This notebook follows a nanobody (VHH) designed against an archaeal protein annotated as a putative phage metallopeptidase domain-containing protein. Everything here, structures and outcomes alike, is a structure prediction model's view of the interface, not a laboratory result. Residues are numbered sequentially along each chain shown, not by an antibody numbering scheme.

Target: MPIKYEGAEDIMARLVDIATAINMVHVRFSGVYAFRSRGSGSRGTIARCHALSKIWQKALGIKAVYIIEVISERFDRMSREEQDKVLIHELMHIPKSFGGGFIHHNLVNERNVNKLYTLYKQNQKMKSI
Starting nanobody: QVQLVESGGGVVQAGGSLRLSCAASGSVSDIELMAWYRQAPGNVRRLVAAITSGRDYTNYEDSVRGRFTISRDNAENTVSLQMNSLKPEDTAIYYCNVLDRGNTGGKSTNSWGQGTQVTVSS

Modelled complex:
């Protein structure tokens, strides 16, 4: 059965909120897309960060883009806190160059995700000095 | 239900200015984010600018940085977008977006306005 994809404007808004609140200034949202998928055969994957490789960028004459995909069957059943951590994890894969590469798993780990989640919650509640 | 009322759109010559405004009403409890998106014909809605509730962190699309300013009035639950040095490529339907955390357990609502047309003539 083929995977079905649909645009996820609600996920996009959450990505924008998180990235803005934790000051991920390198994430340019003109180059980020959010999707939900259904029918994935993957057993454990909750979300994916896709990057447009350099050869595709050159062939199409466009800049790098990233797609944050959430796998609806798994993601939609999670608590809001766990969903936020998943989205933070996917955002952490986007390198500061925003050039179509990925930050590797050894730098994107649960401890670092939890640190950013704590910052996200703190910055939502803090007022400007 | 959160209701969003947008105003301030219209027709303007290139180089001109417009100020969009959006007021949130209804069952608003704890706003996380207020934002403006725009949609040109044949395209999906794309972020223009966003502002958070806690600290005044902002996010701008690169093509509008330095020309557009997002601001909010927490007392009125209002977000505004000051658009200066307008270009024909800014022509689009502009949508207000509010992400409200809700009052129980973090179940947020993602609300959109009906959109307001901005047309920039050369």
């Amino acid at each position: 059965m083929p995977i079905k994809y649909e645009g996820a404007e609600d996920i996009m808004a959450r990505l924008v909120d998180i990235a803005t609140a934790i000051n991920m200034v390198h994430v340019r949202f003109s180059g980020v897309y959010a999707f939900r998928s259904r029918g994935s055969g993957s057993r454990g994957t909750i979300a994916r960060c896709h990057a447009l490789s350099k050869i595709w960028q050159k062939a199409l004459g466009i800049k790098a883009v990233y797609i944050i995909e959430v796998i609806s069957e798994r993601f939609d059943r999670m608590s809001r806190e766990e969903q936020d951590k998943v989205l933070i994890h996917e955002l952490m894969h986007i390198p500061k160059s925003f050039g179509g590469g990925f930050i590797h798993h050894n730098l994107v780990n649960e401890r670092n995700v939890n640190k950013l989640y704590t910052l996200y919650k703190q910055n939502q509640k803090m007022k400007s000095i | 239900q959160v209701q969003l009322v947008e105003s301030g759109g219209g027709v303007v010559q290139a180089g001109g200015s417009l100020r969009l405004s959006c007021a949130a009403s209804g069952s608003v409890s704890d706003i996380e984010l207020m934002a403006w998106y725009r949609q040109a014909p044949g395209n999906v809605r794309r972020l223009v600018a966003a502002i958070t509730s806690g600290r005044d962190y902002t996010n701008y699309e690169d093509s509008v940085r330095g020309r557009f300013t997002i601001s909010r009035d927490n007392a009125e639950n209002t977000v505004s977008l000051q658009m200066n040095s307008l270009k024909p490529e800014d022509t689009a339907i502009y949508y207000c977006n509010v992400l409200d955390r809700g009052n129980t357990g973090g179940k947020s609502t993602n609300s959109w306005g009906q959109g307001t047309q901005v047309t920039v003539s050369s």

The starting nanobody is modelled across a helical face of the target (E9 to A21), the neighboring stretch from R28 to Y33, R80, and the C-terminal region around K121 to K127. In the binder's CDR1, L33 packs against target V16 and D17, while E32 pairs with target R80 but also lies near D17, which carries the same charge. In CDR2, Y57 and N59 meet target T20, and Y57 reaches A21 and N123. In CDR3, L99 packs on target R14 and D17, N110 on D10, and S108 hydrogen-bonds to R80. The framework contributes too: binder R45 forms a salt bridge with target E9, D62 forms one with R28, R46 hydrogen-bonds to the backbone of F29, S30 and V32, and L47 packs on V16 and F29. This nanobody is the first reference.

The first mutant carries S53→T in CDR2, and it is predicted to impair binding. In the reference, binder S53 makes only marginal contact with target Q124, so there is little interaction to lose. Threonine keeps the hydroxyl and adds a methyl group, but the model gives no reliable placement for this mutant. The contacts therefore don't explain the result. The reference stays unchanged.

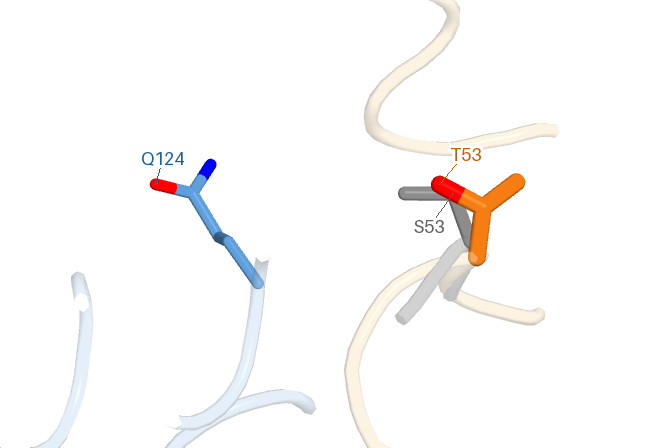
S53→T in the binder, with the old side chain in gray, the new one in orange and target residue Q124 in blue; the mutant is laid onto the earlier design's pose. Dashes in these pictures mark polar contacts in a single prediction; the discussion ignores those that don't recur across predictions.

G54→A, one position along in CDR2, is predicted to improve binding. Binder G54 has no side chain and only grazes target M126 and K127. A54 packs against target Q124 instead. The likely reason is modest: a methyl group offers a little surface where glycine offers none. The mutation is carried forward, and the reference now has A54.

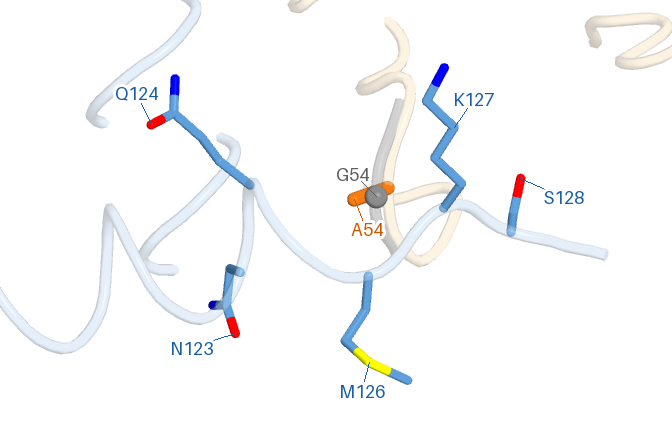
G54→A in the binder, shown with target residues N123, Q124, M126, K127 and S128.

With E32→R, the charge at a CDR1 position is reversed, and the mutant is predicted to improve binding. Binder E32 has mixed surroundings: a salt bridge with target R80 and a hydrogen bond to Q124, but also the like charge of D17 close by. R32 gives up the salt bridge and packs on target Q124, though it now sits near the like charge of K121. Nearby, binder R55 shifts its packing from target M126 to K127. Relief from the repulsion at D17 may outweigh the lost salt bridge, an inference the contacts allow but don't prove. R32 joins A54 in the reference.

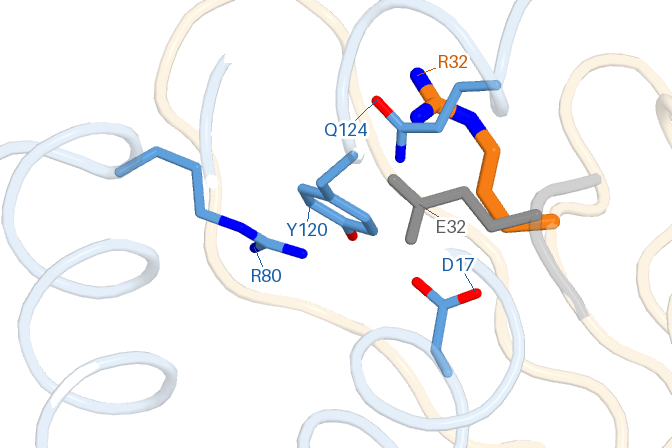
E32→R in the binder, shown with target residues D17, R80, Y120 and Q124.

S108→E, in CDR3, is predicted to leave binding about where it was. Binder S108 packs on target R14 and hydrogen-bonds to R80. E108 forms salt bridges with both arginines, which looks attractive on paper, but it also comes near the like charge of target D17. Elsewhere, binder R32 gains a salt bridge with D17, while binder R55 loses its packing on K127. The new attractions may be offset by the repulsion and the lost packing. The reference keeps S108.

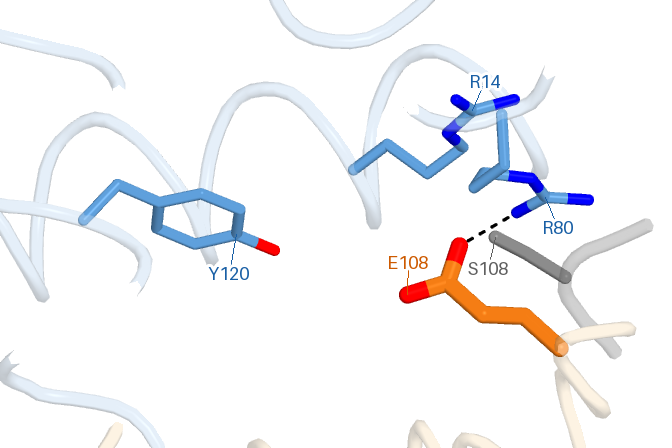
S108→E in the binder, shown with target residues R14, R80 and Y120.

A54→Y tests a much larger side chain at the CDR2 position that now holds alanine, and it is predicted to impair binding. In the reference, binder A54 packs on target Q124 and K125. Y54 packs on N123 and Q124, so it does find neighbors, but binder R55 next door loses its packing on target K127. A bulky aromatic ring probably crowds a site that accepts a methyl group. The reference keeps A54.

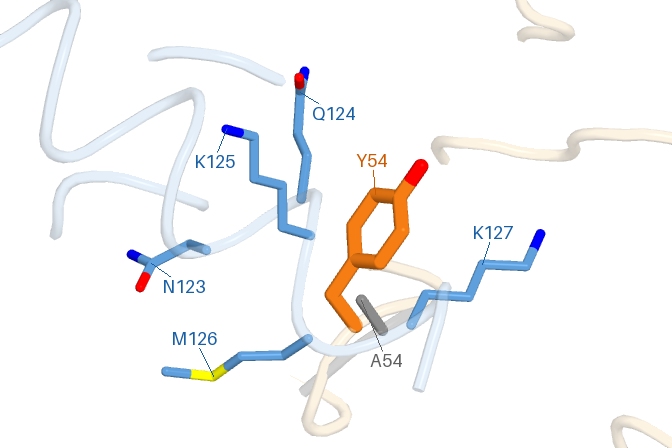
A54→Y in the binder, shown with target residues N123, Q124, K125, M126 and K127.

L33→F, in CDR1, is predicted to impair binding by a large margin. The direct contacts barely register the change: leucine and phenylalanine both pack on target V16 and D17. What disappears is farther off, where binder R55 no longer packs on target K127. Phenylalanine is just as nonpolar but larger and flat, so the pocket may be sensitive to shape. The contact list alone doesn't account for so large a drop. L33 stays in the reference.

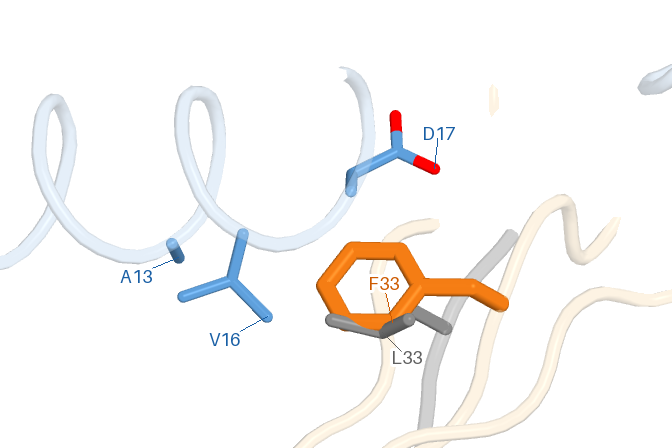
L33→F in the binder, shown with target residues A13, V16 and D17.

L99→I, in CDR3, is also predicted to impair binding strongly. Binder L99 packs on target A13, R14 and D17; I99 keeps A13 and D17 but loses R14. The disturbance spreads, with binder L33 losing its packing on target V16 and binder R55 losing N123. Binder R32 gains a salt bridge with D17 and a hydrogen bond to Y120, yet these don't rescue the prediction. Isoleucine has the same size and greasiness as leucine but branches closer to the backbone, so side-chain shape is the probable issue. The reference keeps L99.

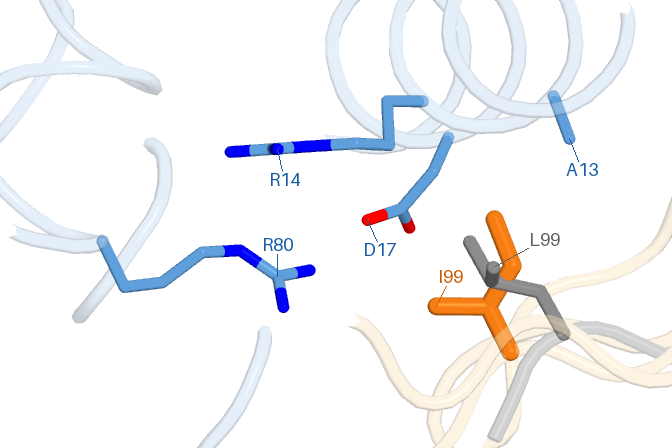
L99→I in the binder, shown with target residues A13, R14, D17 and R80.

L99→D puts a negative charge at the same CDR3 position, and the mutant is predicted to be far poorer at binding. The reference leucine packs on target A13, R14 and D17. No dependable pose emerges for the aspartate, so its contacts can't be read. Aspartate is shorter and charged, and it can't replace leucine's nonpolar packing; it would also face the like charge of target D17, though R14 might attract it. L99 remains in the reference.

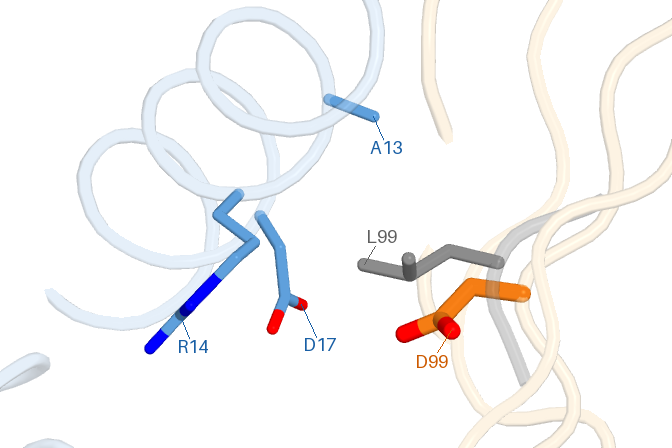
L99→D in the binder, shown with target residues A13, R14 and D17; the mutant is laid onto the earlier design's pose.

L33→V returns to CDR1 with a smaller side chain, and binding is predicted to suffer badly. The reference leucine packs on target V16 and D17, whereas the model can't settle on a placement for the valine mutant. Valine is still nonpolar, but shorter, and may not fill the space. Together with the phenylalanine mutant, this suggests that greasiness alone isn't enough at position 33. The reference is unchanged.

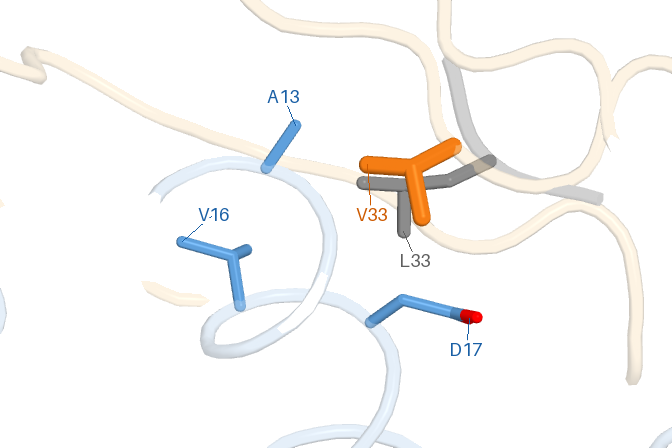
L33→V in the binder, shown with target residues A13, V16 and D17.

Y57→G, in CDR2, strips away an aromatic side chain and is predicted to impair binding. Binder Y57 packs on target T20, A21 and N123; G57 merely grazes T20. Binder A54 also loses Q124, and binder R55 loses N123. Two salt bridges appear elsewhere, from binder D30 to target K127 and from binder R32 to target D17, but they don't make up the deficit in the prediction. The simplest reading is the loss of the ring's broad packing surface. Y57 stays in the reference.

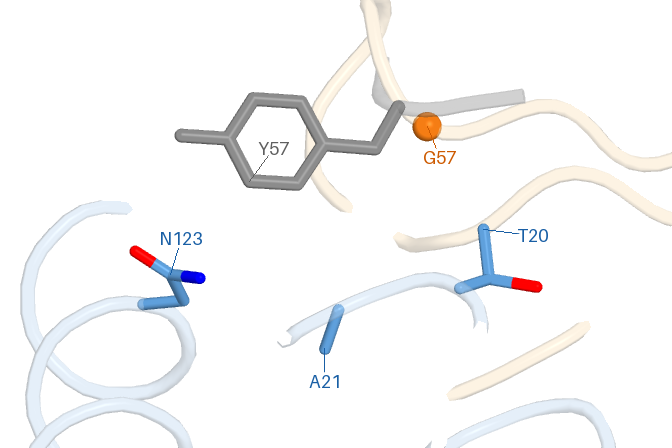
Y57→G in the binder, shown with target residues T20, A21 and N123.

R55→K keeps the positive charge in CDR2, yet the mutant is predicted to impair binding. Binder R55 hydrogen-bonds to the backbone of target Q122 and K125 and packs on N123 and K127, despite the like charge of K127. K55 loses these contacts and packs on M126, while neighboring binder A54 loses Q124. Arginine's larger head group can make more hydrogen bonds than lysine's amine, which probably matters here more than charge. The reference keeps R55.

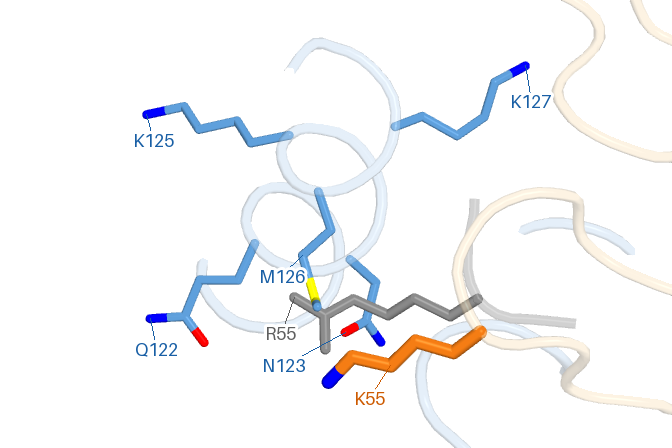
R55→K in the binder, shown with target residues Q122, N123, K125, M126 and K127.

L99→F brings an aromatic ring to the CDR3 position already tried with isoleucine and aspartate, and it is predicted to impair binding severely. F99 still packs on target R14 and D17 but loses A13, which the reference leucine touches. Binder A54 loses its packing on Q124, and binder R55 loses K127. The ring is nonpolar but bulkier than leucine, so a poor fit is a reasonable inference. L99 stays.

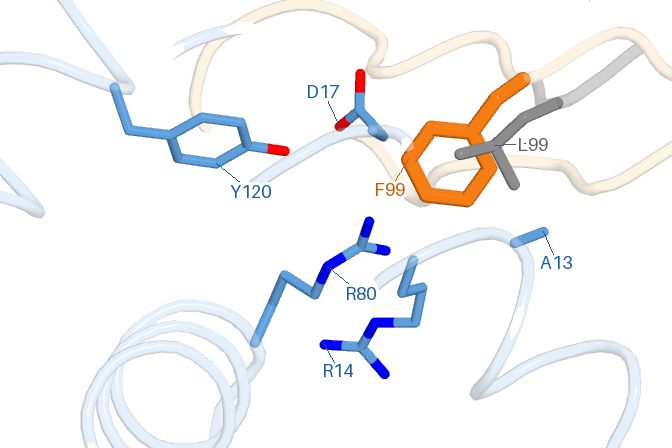
L99→F in the binder, shown with target residues A13, R14, D17, R80 and Y120.

N110→W, near the end of CDR3, is predicted to impair binding by a wide margin. Binder N110 uses its side chain to hydrogen-bond to the backbone of target E9, and it packs on D10. For W110 the model offers no trustworthy pose, so the replacement contacts are unknown. Tryptophan is far larger and can't easily reproduce asparagine's compact, polar role. The reference keeps N110.

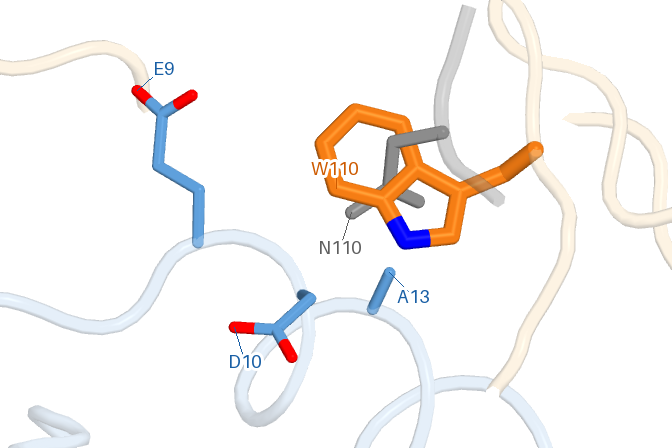
N110→W in the binder, shown with target residues E9, D10 and A13.

L99→K places a positive charge at the CDR3 leucine position, and binding is again predicted to be much worse. The reference leucine packs on target A13, R14 and D17, while the lysine mutant has no reliable modelled placement. Lysine could in principle attract D17, but it would also meet the like charge of R14, and it gives up a compact nonpolar side chain. The reference still has L99.

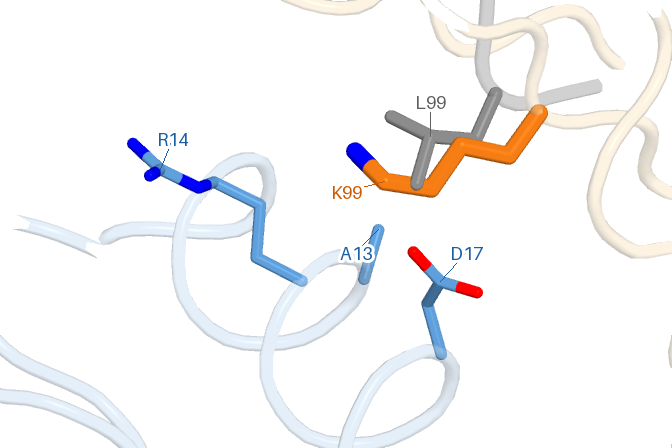
L99→K in the binder, shown with target residues A13, R14 and D17.

R101→D, another CDR3 charge reversal, is predicted to improve binding. Binder R101 lies near the like charges of target R80 and K121, though it also packs on R80 and forms a salt bridge with D84. D101 gives up the link to D84 and forms a salt bridge with R80 instead. A negative side chain probably suits this positively charged neighborhood better. The mutation is carried forward, so the reference now has A54, R32 and D101.

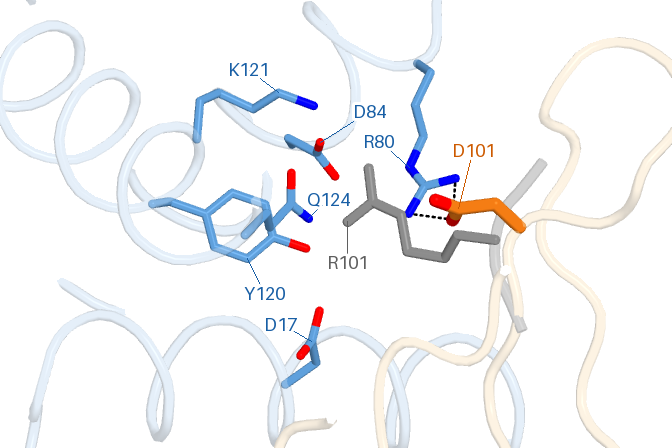
R101→D in the binder, shown with target residues D17, R80, D84, Y120, K121 and Q124.

G106→P, also in CDR3, is predicted to impair binding. Binder G106 only grazes target R80, and P106 only grazes D76 and Q83, so the direct contacts are slight either way. The more telling change is at binder D101, which loses its salt bridge with R80. Proline is much more rigid than glycine, and it may hold the loop in a less suitable shape. The reference keeps G106.

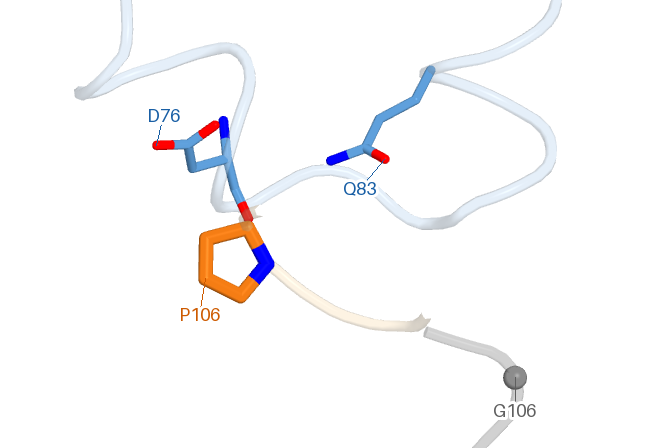
G106→P in the binder, shown with target residues D76 and Q83; the old binder is laid onto the new pose.

R32→L removes the charge from the CDR1 position changed earlier, and it is predicted to bind about as well as the reference. Both side chains pack on target Q124, and leucine avoids the like charge of K121 that sits close to R32. Positive charge therefore doesn't seem essential here; packing on Q124 is the feature the two share. The reference keeps R32.

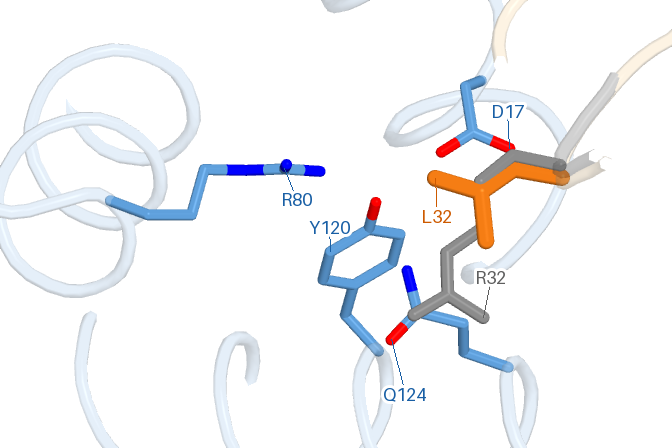
R32→L in the binder, shown with target residues D17, R80, Y120 and Q124.

The overall best is therefore the reference carrying G54→A + E32→R + R101→D. It is predicted to bind far better than the starting nanobody, with a confident modelled interface.

Final nanobody: QVQLVESGGGVVQAGGSLRLSCAASGSVSDIRLMAWYRQAPGNVRRLVAAITSARDYTNYEDSVRGRFTISRDNAENTVSLQMNSLKPEDTAIYYCNVLDDGNTGGKSTNSWGQGTQVTVSS

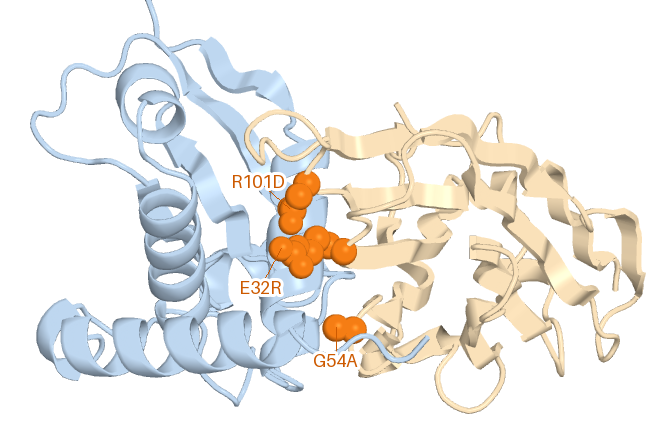
The whole final complex, with the target in pale blue, the binder in pale orange, and the side chains that differ from the start as orange spheres.

Taken together, the predictions favor a binder that keeps leucine at positions 33 and 99. L33 packs on target V16 and D17, and L99 on A13, R14 and D17. Phenylalanine and valine both fail badly at 33, as do isoleucine, phenylalanine, aspartate and lysine at 99, so these sites seem to want leucine's particular size and shape, not just any nonpolar group.

Around target T20, A21 and N123, the aromatic surface of Y57 is worth keeping; glycine is the only alternative tried. Position 54 favors a small side chain: alanine is preferred over both glycine and tyrosine. At 55, arginine is preferred over lysine, so matching the charge isn't enough. N110 suits its compact polar spot beside E9 and D10, where tryptophan does poorly.

Charge needs to be judged site by site. Near target R80 and K121, aspartate at 101 is favored over arginine, yet glutamate at 108 brings no net gain despite its new salt bridges. At 32, arginine is favored over glutamate, but leucine does about as well as arginine, so avoiding a negative charge near D17 looks more important than supplying a positive one. The framework contacts, such as R45 with target E9, D62 with R28, and L47 with V16 and F29, persist from the starting design to the final one. They are sensible to preserve, although no mutation tests them.

Finally, the predictions advise caution with bulk and stiffness in the loops: tyrosine at 54, tryptophan at 110 and proline at 106 are all disfavored. Even the small step from serine to threonine at 53 is predicted to cost binding, for reasons the contacts leave open.